# Shaping a nanobody against a spore germination protein

The target was a spore germination protein from Bacillales, possibly a single domain of it. The binding site combined neighboring phenylalanine and tryptophan rings, a glycine-rich loop and the edge of a beta strand.

Target sequence: MNKWHEKDLDYIALGDSLTVGTGVPFWQQGFAERYLVESRRVLCRPVRFYKFAKNGATAGEILEISKSPCVEKAIREADIITITAGGNDLIRAARLFLQTKEIGILNKALKECTVNISALLTHIDALIAECEGPYIIRMINLYNPFSGTPQADSGVQKFNQHINSFSSYKNVKVADIYSVFKGREKELLSEDGIHPNARGYSLMEKTVSALGYSPLA

Starting nanobody: QVQLVETGGGSVQAGDSLTLSCAASERISDFLNMGWYRQVPGKEREPVAALLIYVNRANYADSVEGRFTISRDNAKNTMYLRMSSLKPEDTAVYYCAARGNYVDVDGDIYWGQGTQVTVSS

In silico complex, binder last:
């Protein structure tokens, strides 16, 4: 039991389609709801859940969502934050690359996405530092839904080097879903070939949960 | 602000059929998912059927599969649940539900007001 918290914990899920839970019917859970359930079980405490997410959002749009007054209030009070960002940026760029074969599209999307995710973490860090107590931030790196394109996979891996480097931030860990999805896309992705199915979201949650809950527990 | 309005509920006998309608204030094609839940007093809402709009696929709870059919009419912004071979166990308040592209403080699912279905022996 975690005895330093006597009141409810707050879990804030920020992100794009993966945080929304796109790919499954609304009665099946995405990774965030699964992580909420597991978090309640592991921490043995009530956890309130707030989801701020937009299907198809770019990292820049998620940054703008994070600046709204109600989201800033939620971040200040958060004990747990999960972040999904950058997938739609790179998926849009990869599709255009497949049409045009212009590698500059992938490089531009990587740069813009990295800048926006860095700004997002800086914003969150400033807000959550205003409050006392332990907290955790869990980022999720990107799987590559476009098999057979070496440049697209190379771009995803380069992007993930940047995402993975955010583990150097205080209380930040990164779930490596790139590695656990690779070679299993047919099993883990929905019929659109882009978004996870229920098995994919379950594996995402397990990968996040495997990072543990220190310093919360 | 999405509004969902259910109609078509009522009282029927076991073995009968009934069709529920859900009129949406926005185009059906603008949602990720639409579908139906039901609730018996004293129990949590349980899923019945969903339509995955972006891939046009229907999913059903095991208890209704083969008896219920979900469908839509995009021109009328209306989703339907055709319920056949009704059983007394299907007695519940049926709620239309939809998931949009954006989730914020208002939650991730829009709900209708509910419509009562009563199946007598």
């Amino acid at each position: 039991m975690n005895k330093w918290h006597e009141k409810d914990l707050d879990y804030i899920a920020l992100g794009d389609s993966l945080t929304v839970g796109t790919g499954v019917p609304f009665w099946q859970q995405g990774f965030a709801e699964r992580y909420l359930v597991e978090s309640r079980r592991v921490l043995c405490r009530p956890v309130r859940f707030y989801k701020f997410a937009k299907n198809g959002a770019t990292a820049g749009e998620i940054l703008e969502i994070s600046k709204s007054p109600c989201v800033e209030k939620a971040i200040r009070e958060a004990d747990i934050i999960t972040i999904t960002a950058g997938g739609n940026d790179l998926i849009r760029a990869a599709r255009l690359f497949l049409q045009t074969k212009e590698i500059g599209i992938l490089n531009k999307a990587l740069k813009e996405c990295t800048v926006n995710i860095s700004a997002l973490l800086t914003h969150i860090d400033a807000l959550i530092a205003e409050c006392e107590g332990p907290y955790i931030i869990r980022m999720i790196n990107l799987y590559n839904p476009f098999s057979g394109t070496p440049q697209a996979d190379s771009g995803v891996q380069k992007f993930n080097q940047h995402i993975n480097s955010f583990s150097s931030y205080k209380n930040v860990k990164v779930a490596d879903i790139y590695s656990v999805f690779k070679g299993r896309e047919k099993e883990l992705l929905s019929e659109d070939g882009i978004h996870p199915n229920a098995r994919g979201y379950s594996l995402m949650e397990k990968t996040v949960s495997a990072l543990g809950y220190s310093p919360l527990a | 602000q999405v509004q969902l309005v259910e109609t078509g509920g009522g009282s029927v006998q076991a073995g009968d059929s009934l069709t529920l309608s859900c009129a949406a204030s926005e185009r059906i094609s603008d949602f990720l998912n639409m579908g139906w839940y039901r609730q018996v007093p004293g129990k949590e809402r349980e899923p019945v059927a969903a339509l995955l709009i972006y891939v046009n696929r229907a999913n059903y709870a095991d208890s209704v599969e083969g008896r219920f059919t979900i469908s839509r009419d995009n021109a009328k912004n209306t989703m339907y649940l055709r319920m056949s071979s009704l059983k007394p166990e299907d007695t519940a308040v049926y709620y239309c539900a939809a998931r949009g592209n954006y989730v914020d403080v208002d939650g991730d699912i829009y709900w209708g007001q509910g419509t009562q279905v009563t199946v007598s022996s």

All complexes here were modeled, so the outcomes drawn from them are predictions, not measurements. Each variant was built from, and compared with, the parent sequence, meaning the best design up to that point. Residues are numbered sequentially along each chain, not by an antibody scheme.

## The three binding loops

The first variant changed leucine 32 to asparagine and asparagine 33 to glutamine in CDR1, and valine 103 to isoleucine in CDR3. On the target, Leu32 had touched Asn55, Asn33 had met Pro25 and Phe26, and Val103 had rested against Val20 and Lys51. Computed binding went up sharply, making this the parent sequence.

Asn32 now hydrogen-bonded to the target's Thr22, and the longer Gln33 reached the backbone of Val24 and Phe26. Ile103 kept valine's contacts, including a backbone bond to target Ala53. The new hydrogen bonds probably helped, though no change was tested alone.

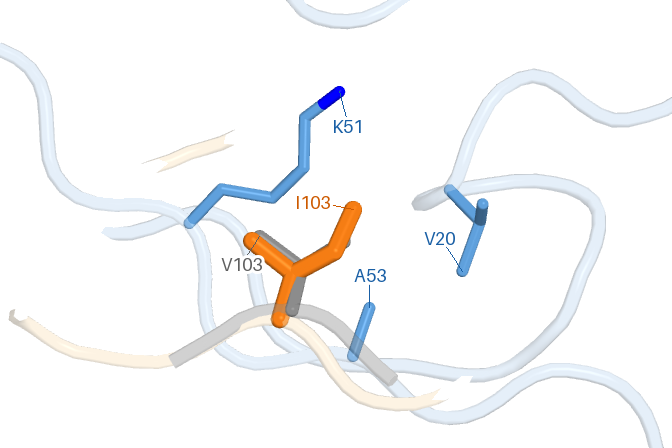
Valine 103 (gray) to isoleucine (orange), with target Val20, Lys51 and Ala53 in blue. Only one of the repeated predictions is pictured each time, with dashes for its possible hydrogen bonds; some don't hold up in repeat predictions, and the text doesn't count them.

Next came alanine 50 to valine, leucine 52 to glycine and tyrosine 54 to serine in CDR2, plus asparagine 101 to aspartate in CDR3. The CDR2 residues had covered the target's Trp27, Val24, Pro25, Thr22 and His195, while Asn101 hydrogen-bonded to its Asn55. The predicted effect was strongly negative. No reliable pose emerged, perhaps because two large side chains were lost along with an amide hydrogen-bond donor.

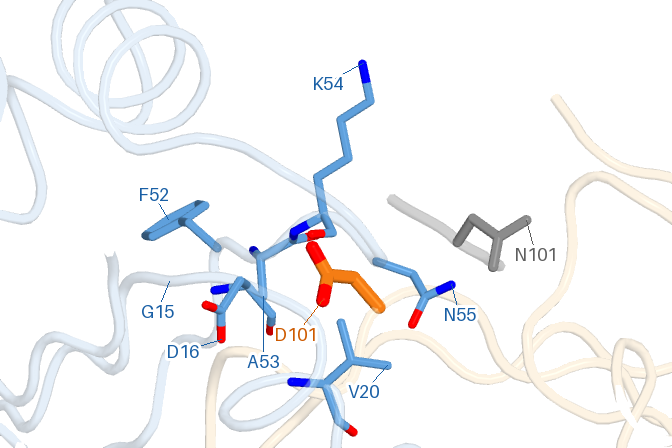
Asparagine 101 to aspartate, overlaid on the parent's pose near target Ala53, Lys54 and Asn55.

Another variant combined alanine 50 to valine and asparagine 101 to aspartate with glycine 100 to arginine and tyrosine 102 to arginine. Gly100 had grazed target Val20, and Tyr102 had lain against Lys54 and Ile65. Computed binding fell steeply. The nanobody docked differently, with Arg102 forming a salt bridge to target Glu38. Three consecutive new charges may have been incompatible with CDR3's original fit.

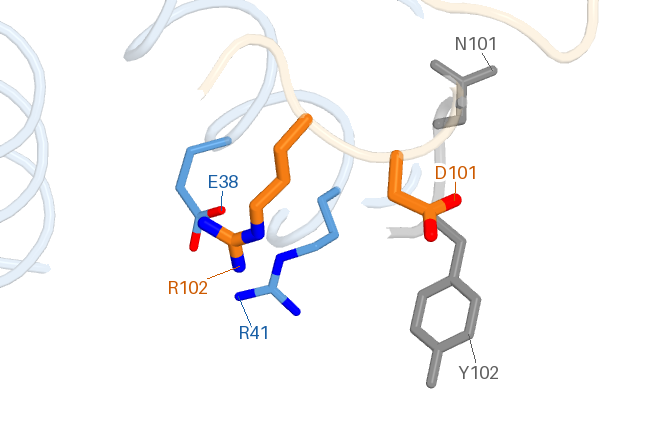
Tyrosine 102 to arginine and asparagine 101 to aspartate near target Glu38 and Arg41, with the parent overlaid on the new pose.

Tyrosine 102 to arginine was also tried with tyrosine 54 to methionine and asparagine 59 to aspartate, the last at a CDR2 position touching target Pro25. Computed binding held about level, and the parent sequence stayed. Met54 met the target's Thr22 and Asn55, Asp59 kept Pro25, and Arg102 kept Lys54. Neither tyrosine ring appeared essential.

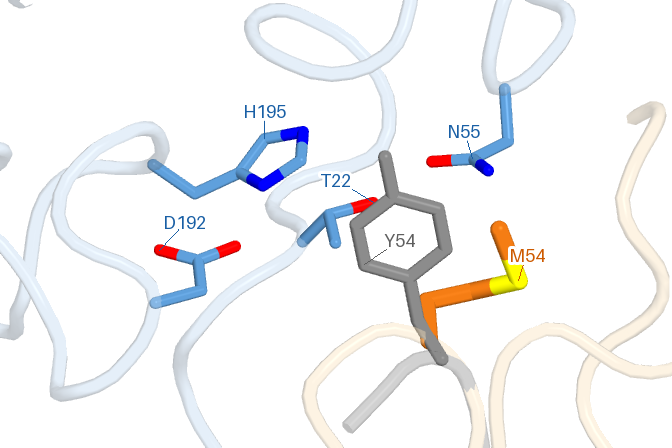
Tyrosine 54 to methionine, with target Thr22, Asn55, Asp192 and His195.

## Around the target's Val20 and Pro25

Within CDR2, alanine 50 to threonine and leucine 52 to glycine replaced residues lying against target Trp27, Val24 and Pro25. The predicted effect was heavily negative, and the model could not place the binder with confidence. Removing leucine and adding a hydroxyl plausibly suited this nonpolar patch poorly.

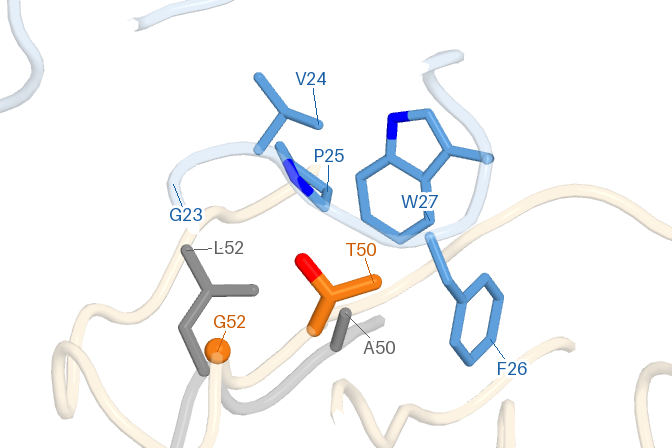
Alanine 50 to threonine and leucine 52 to glycine, beside target Gly23 through Trp27.

Asparagine 32 to arginine and isoleucine 103 to tyrosine altered the partners of target Thr22, Val20 and Lys51. Computed binding went far down, leaving no dependable pose. Both replacements were bulkier, so crowding was a possible cause.

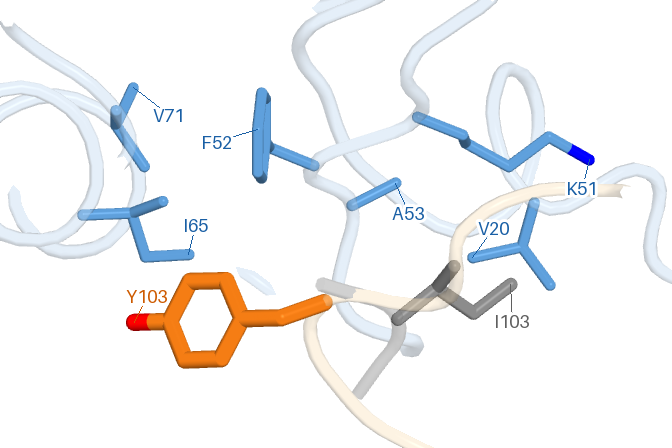
Isoleucine 103 to tyrosine, with target Val20, Lys51, Phe52 and Ala53.

The following variant changed asparagine 32 to leucine, leucine 52 to valine, tyrosine 54 to glutamate and tyrosine 102 to methionine. The first three had contacted the target loop from Thr22 to Pro25, and the fourth its Lys54 and Ile65. The result was a large negative predicted effect. The pose was too uncertain to reveal why, although leucine could not reproduce Asn32's side-chain hydrogen bonding.

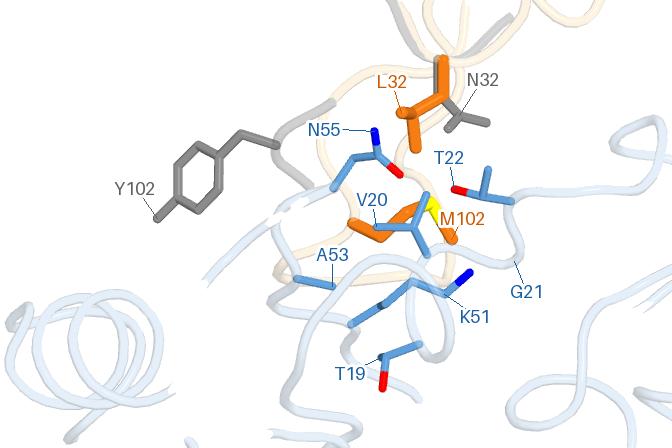
Tyrosine 102 to methionine and asparagine 32 to leucine, overlaid on the parent's pose near target Thr22, Ala53 and Asn55.

Glutamine 33 to valine, leucine 52 to serine and asparagine 59 to alanine all involved residues touching target Pro25. Computed binding dropped sharply. Val33 still met the target's Phe26 but lost both hydrogen bonds to its backbone, while Ser52 only brushed the loop. Ala59's contacts with Pro25 and Trp27 apparently could not compensate.

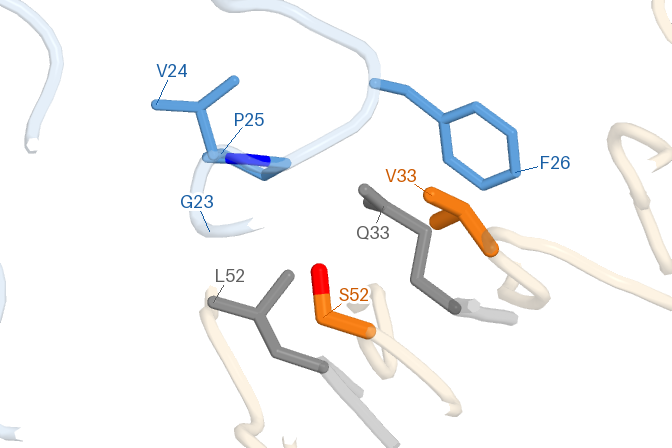
Glutamine 33 to valine and leucine 52 to serine, beside target Gly23 through Phe26.

## The target's strand and neighboring loop

Glycine 35 to asparagine in CDR1 came with tyrosine 54 to serine and, in CDR3, aspartate 108 to glutamate. Gly35 had skimmed target Phe26, and Asp108 had formed a salt bridge with Lys51. The predicted effect was roughly neutral, so the changes were not kept. Glu108 preserved the bridge but remained near the target's like-charged Glu33, and small gains and losses elsewhere may have cancelled.

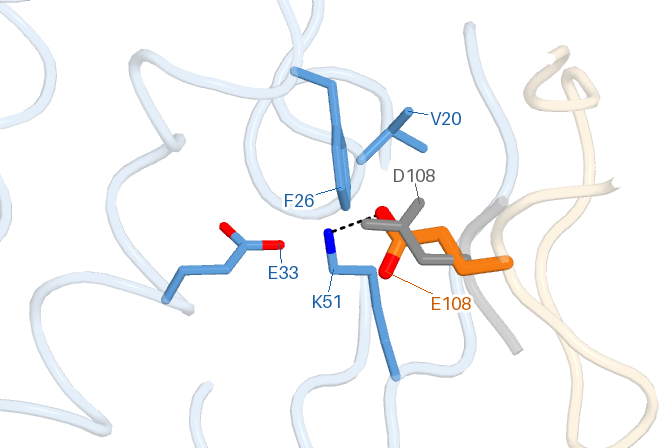
Aspartate 108 to glutamate, with target Val20, Phe26, Glu33 and Lys51.

Leucine 52 to phenylalanine was then joined by asparagine 101 to proline, aspartate 104 to arginine and valine 105 to glycine. These three CDR3 residues had touched target Asn55, Phe52 and Cys70, respectively. Computed binding went down a long way. The pose shifted, and although the new phenylalanine spread across the target loop, the hydrogen bonds to Asn55 and Thr22 vanished. Proline, lacking both a backbone NH and an amide side chain, was a plausible contributor.

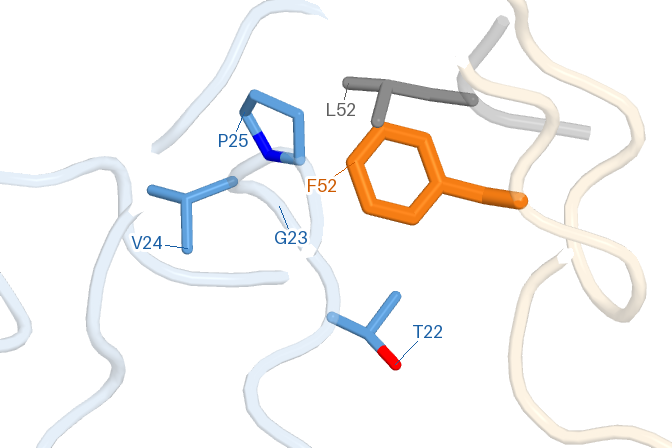
Leucine 52 to phenylalanine, beside target Thr22 through Pro25.

Another set comprised asparagine 32 to valine, glycine 35 to aspartate, asparagine 59 to histidine and arginine 99 to tyrosine. Arg99, in CDR3, had leaned on target Phe26 and hydrogen-bonded to Val20's backbone. The predicted effect was strongly negative, with no trustworthy pose to inspect. Losing the Thr22 bond or placing a charge beside Phe26 might have been responsible.

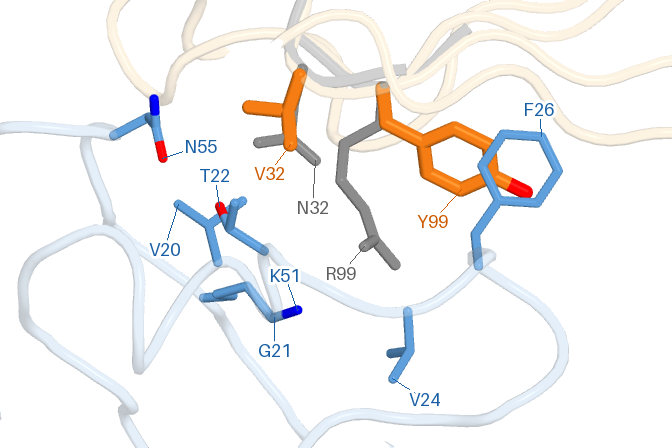
Arginine 99 to tyrosine and asparagine 32 to valine, overlaid on the parent's pose near target Val20, Thr22 and Phe26.

## CDR3 and the target's Phe26

Tyrosine 54 to glycine was paired with alanine 97 to leucine. The tyrosine had touched target Thr22 and His195, while Ala97, at the base of CDR3, met Phe26. Computed binding went up, and both changes entered the parent sequence.

Gly54 made no lasting contact, Leu97 stayed against Phe26, and Ala50 and Asn59 gained contacts with target Pro25 and Trp27, respectively. Leucine may have covered the aromatic ring more fully, or glycine may have let CDR2 settle differently.

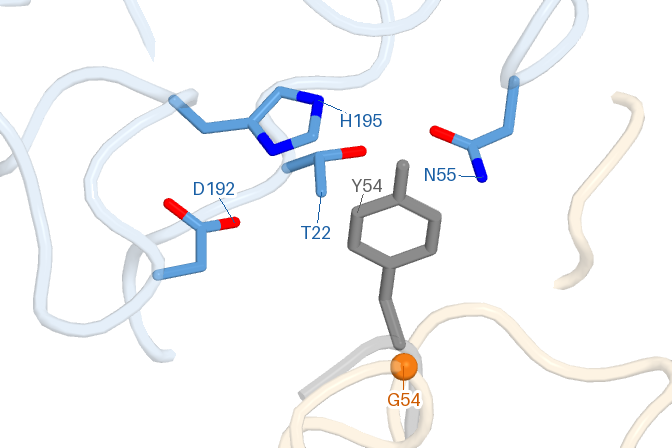
Tyrosine 54 to glycine, with target Thr22, Asn55, Asp192 and His195.

Arginine 99 to proline, valine 105 to threonine and isoleucine 109 to threonine followed. On the target, Arg99 had bonded to Val20, Val105 had touched Phe52 and Cys70, and Ile109 had flanked Phe26. Computed binding fell substantially. Neither threonine held a steady contact, and Asn101 lost its hydrogen bonds to target Asn55, suggesting that CDR3 had been distorted.

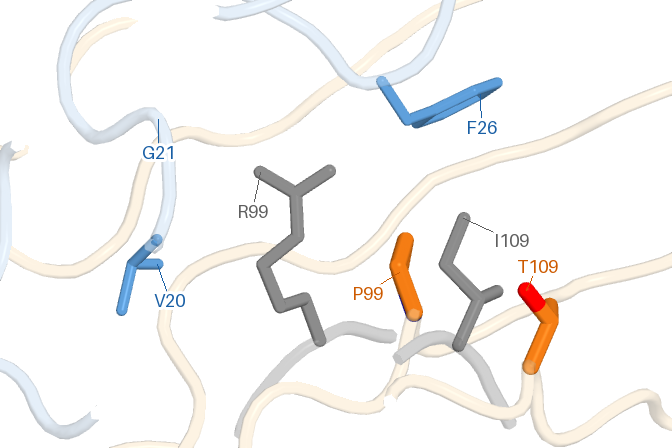
Arginine 99 to proline and isoleucine 109 to threonine, with target Val20, Gly21 and Phe26.

The next variant changed valine 55 to threonine in CDR2, beside target Asp192. It also carried glycine 100 to proline, valine 105 to glycine and isoleucine 109 to leucine, near target Val20, Phe52 and Phe26, respectively. The predicted effect was positive, and this became the parent sequence.

Gly105 formed a backbone hydrogen bond with target Lys51, extending CDR3's pairing along the strand. Thr55 and Leu109 kept their predecessors' contacts, while Pro100 had no steady partner and may have stiffened the loop. Because Gly105 had also appeared in a much poorer variant, any benefit probably depended on its neighbors.

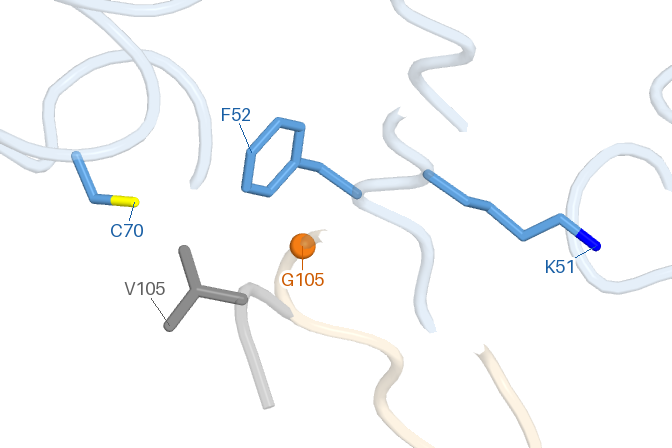
Valine 105 to glycine, with target Lys51, Phe52 and Cys70.

Leucine 97 to tyrosine, arginine 99 to phenylalanine, asparagine 101 to aspartate and glycine 105 to valine altered two neighbors of target Phe26 and the partners of its Asn55 and Lys51. Computed binding went down sharply. The nanobody moved to another surface, around target Ser118 and Ser165, suggesting that CDR3 no longer fitted the original site.

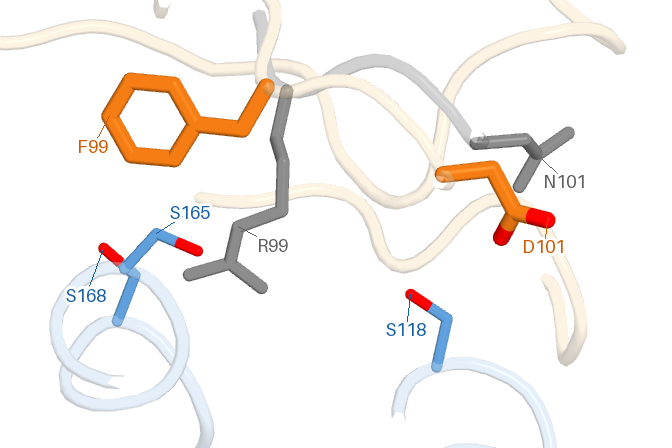
Asparagine 101 to aspartate and arginine 99 to phenylalanine near target Ser118, Ser165 and Ser168, with the parent overlaid on the new pose.

## The whole interface

The best design carried Asn32, Gln33, Gly54, Thr55, Leu97, Pro100, Ile103, Gly105 and Leu109. Its predicted binding was far above the starting nanobody's, and its interface was modeled with confidence.

Final sequence: QVQLVETGGGSVQAGDSLTLSCAASERISDFNQMGWYRQVPGKEREPVAALLIGTNRANYADSVEGRFTISRDNAKNTMYLRMSSLKPEDTAVYYCLARPNYIDGDGDLYWGQGTQVTVSS

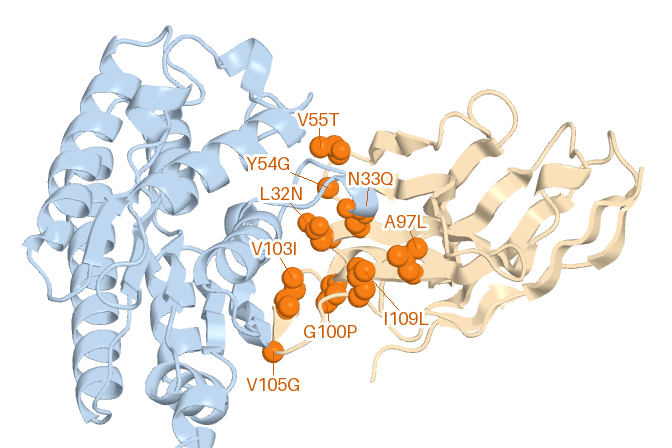
The final complex, with the target pale blue, the binder pale orange and side chains that differ from the start as orange spheres.

The predictions favored a largely nonpolar cradle for the target's Pro25, Phe26 and Trp27, built from binder Tyr37, Pro47, Ala50, Leu97 and Leu109. They also favored amides at binder positions 32, 33 and 101, hydrogen-bonding to the target's loops. Along the strand, the preferred CDR3 paired through the backbones of Ile103 and Gly105, with an acidic residue at 108 facing target Lys51.

Binder positions 54 and 102 could do without their rings. By contrast, every variant that replaced Leu52, Arg99 or Asn101, or gave up Asn32 or Gln33, had far lower computed binding. None of those changes was tested alone, but the predictions favored keeping these residues and avoiding clusters of new charges or bulky rings in CDR3.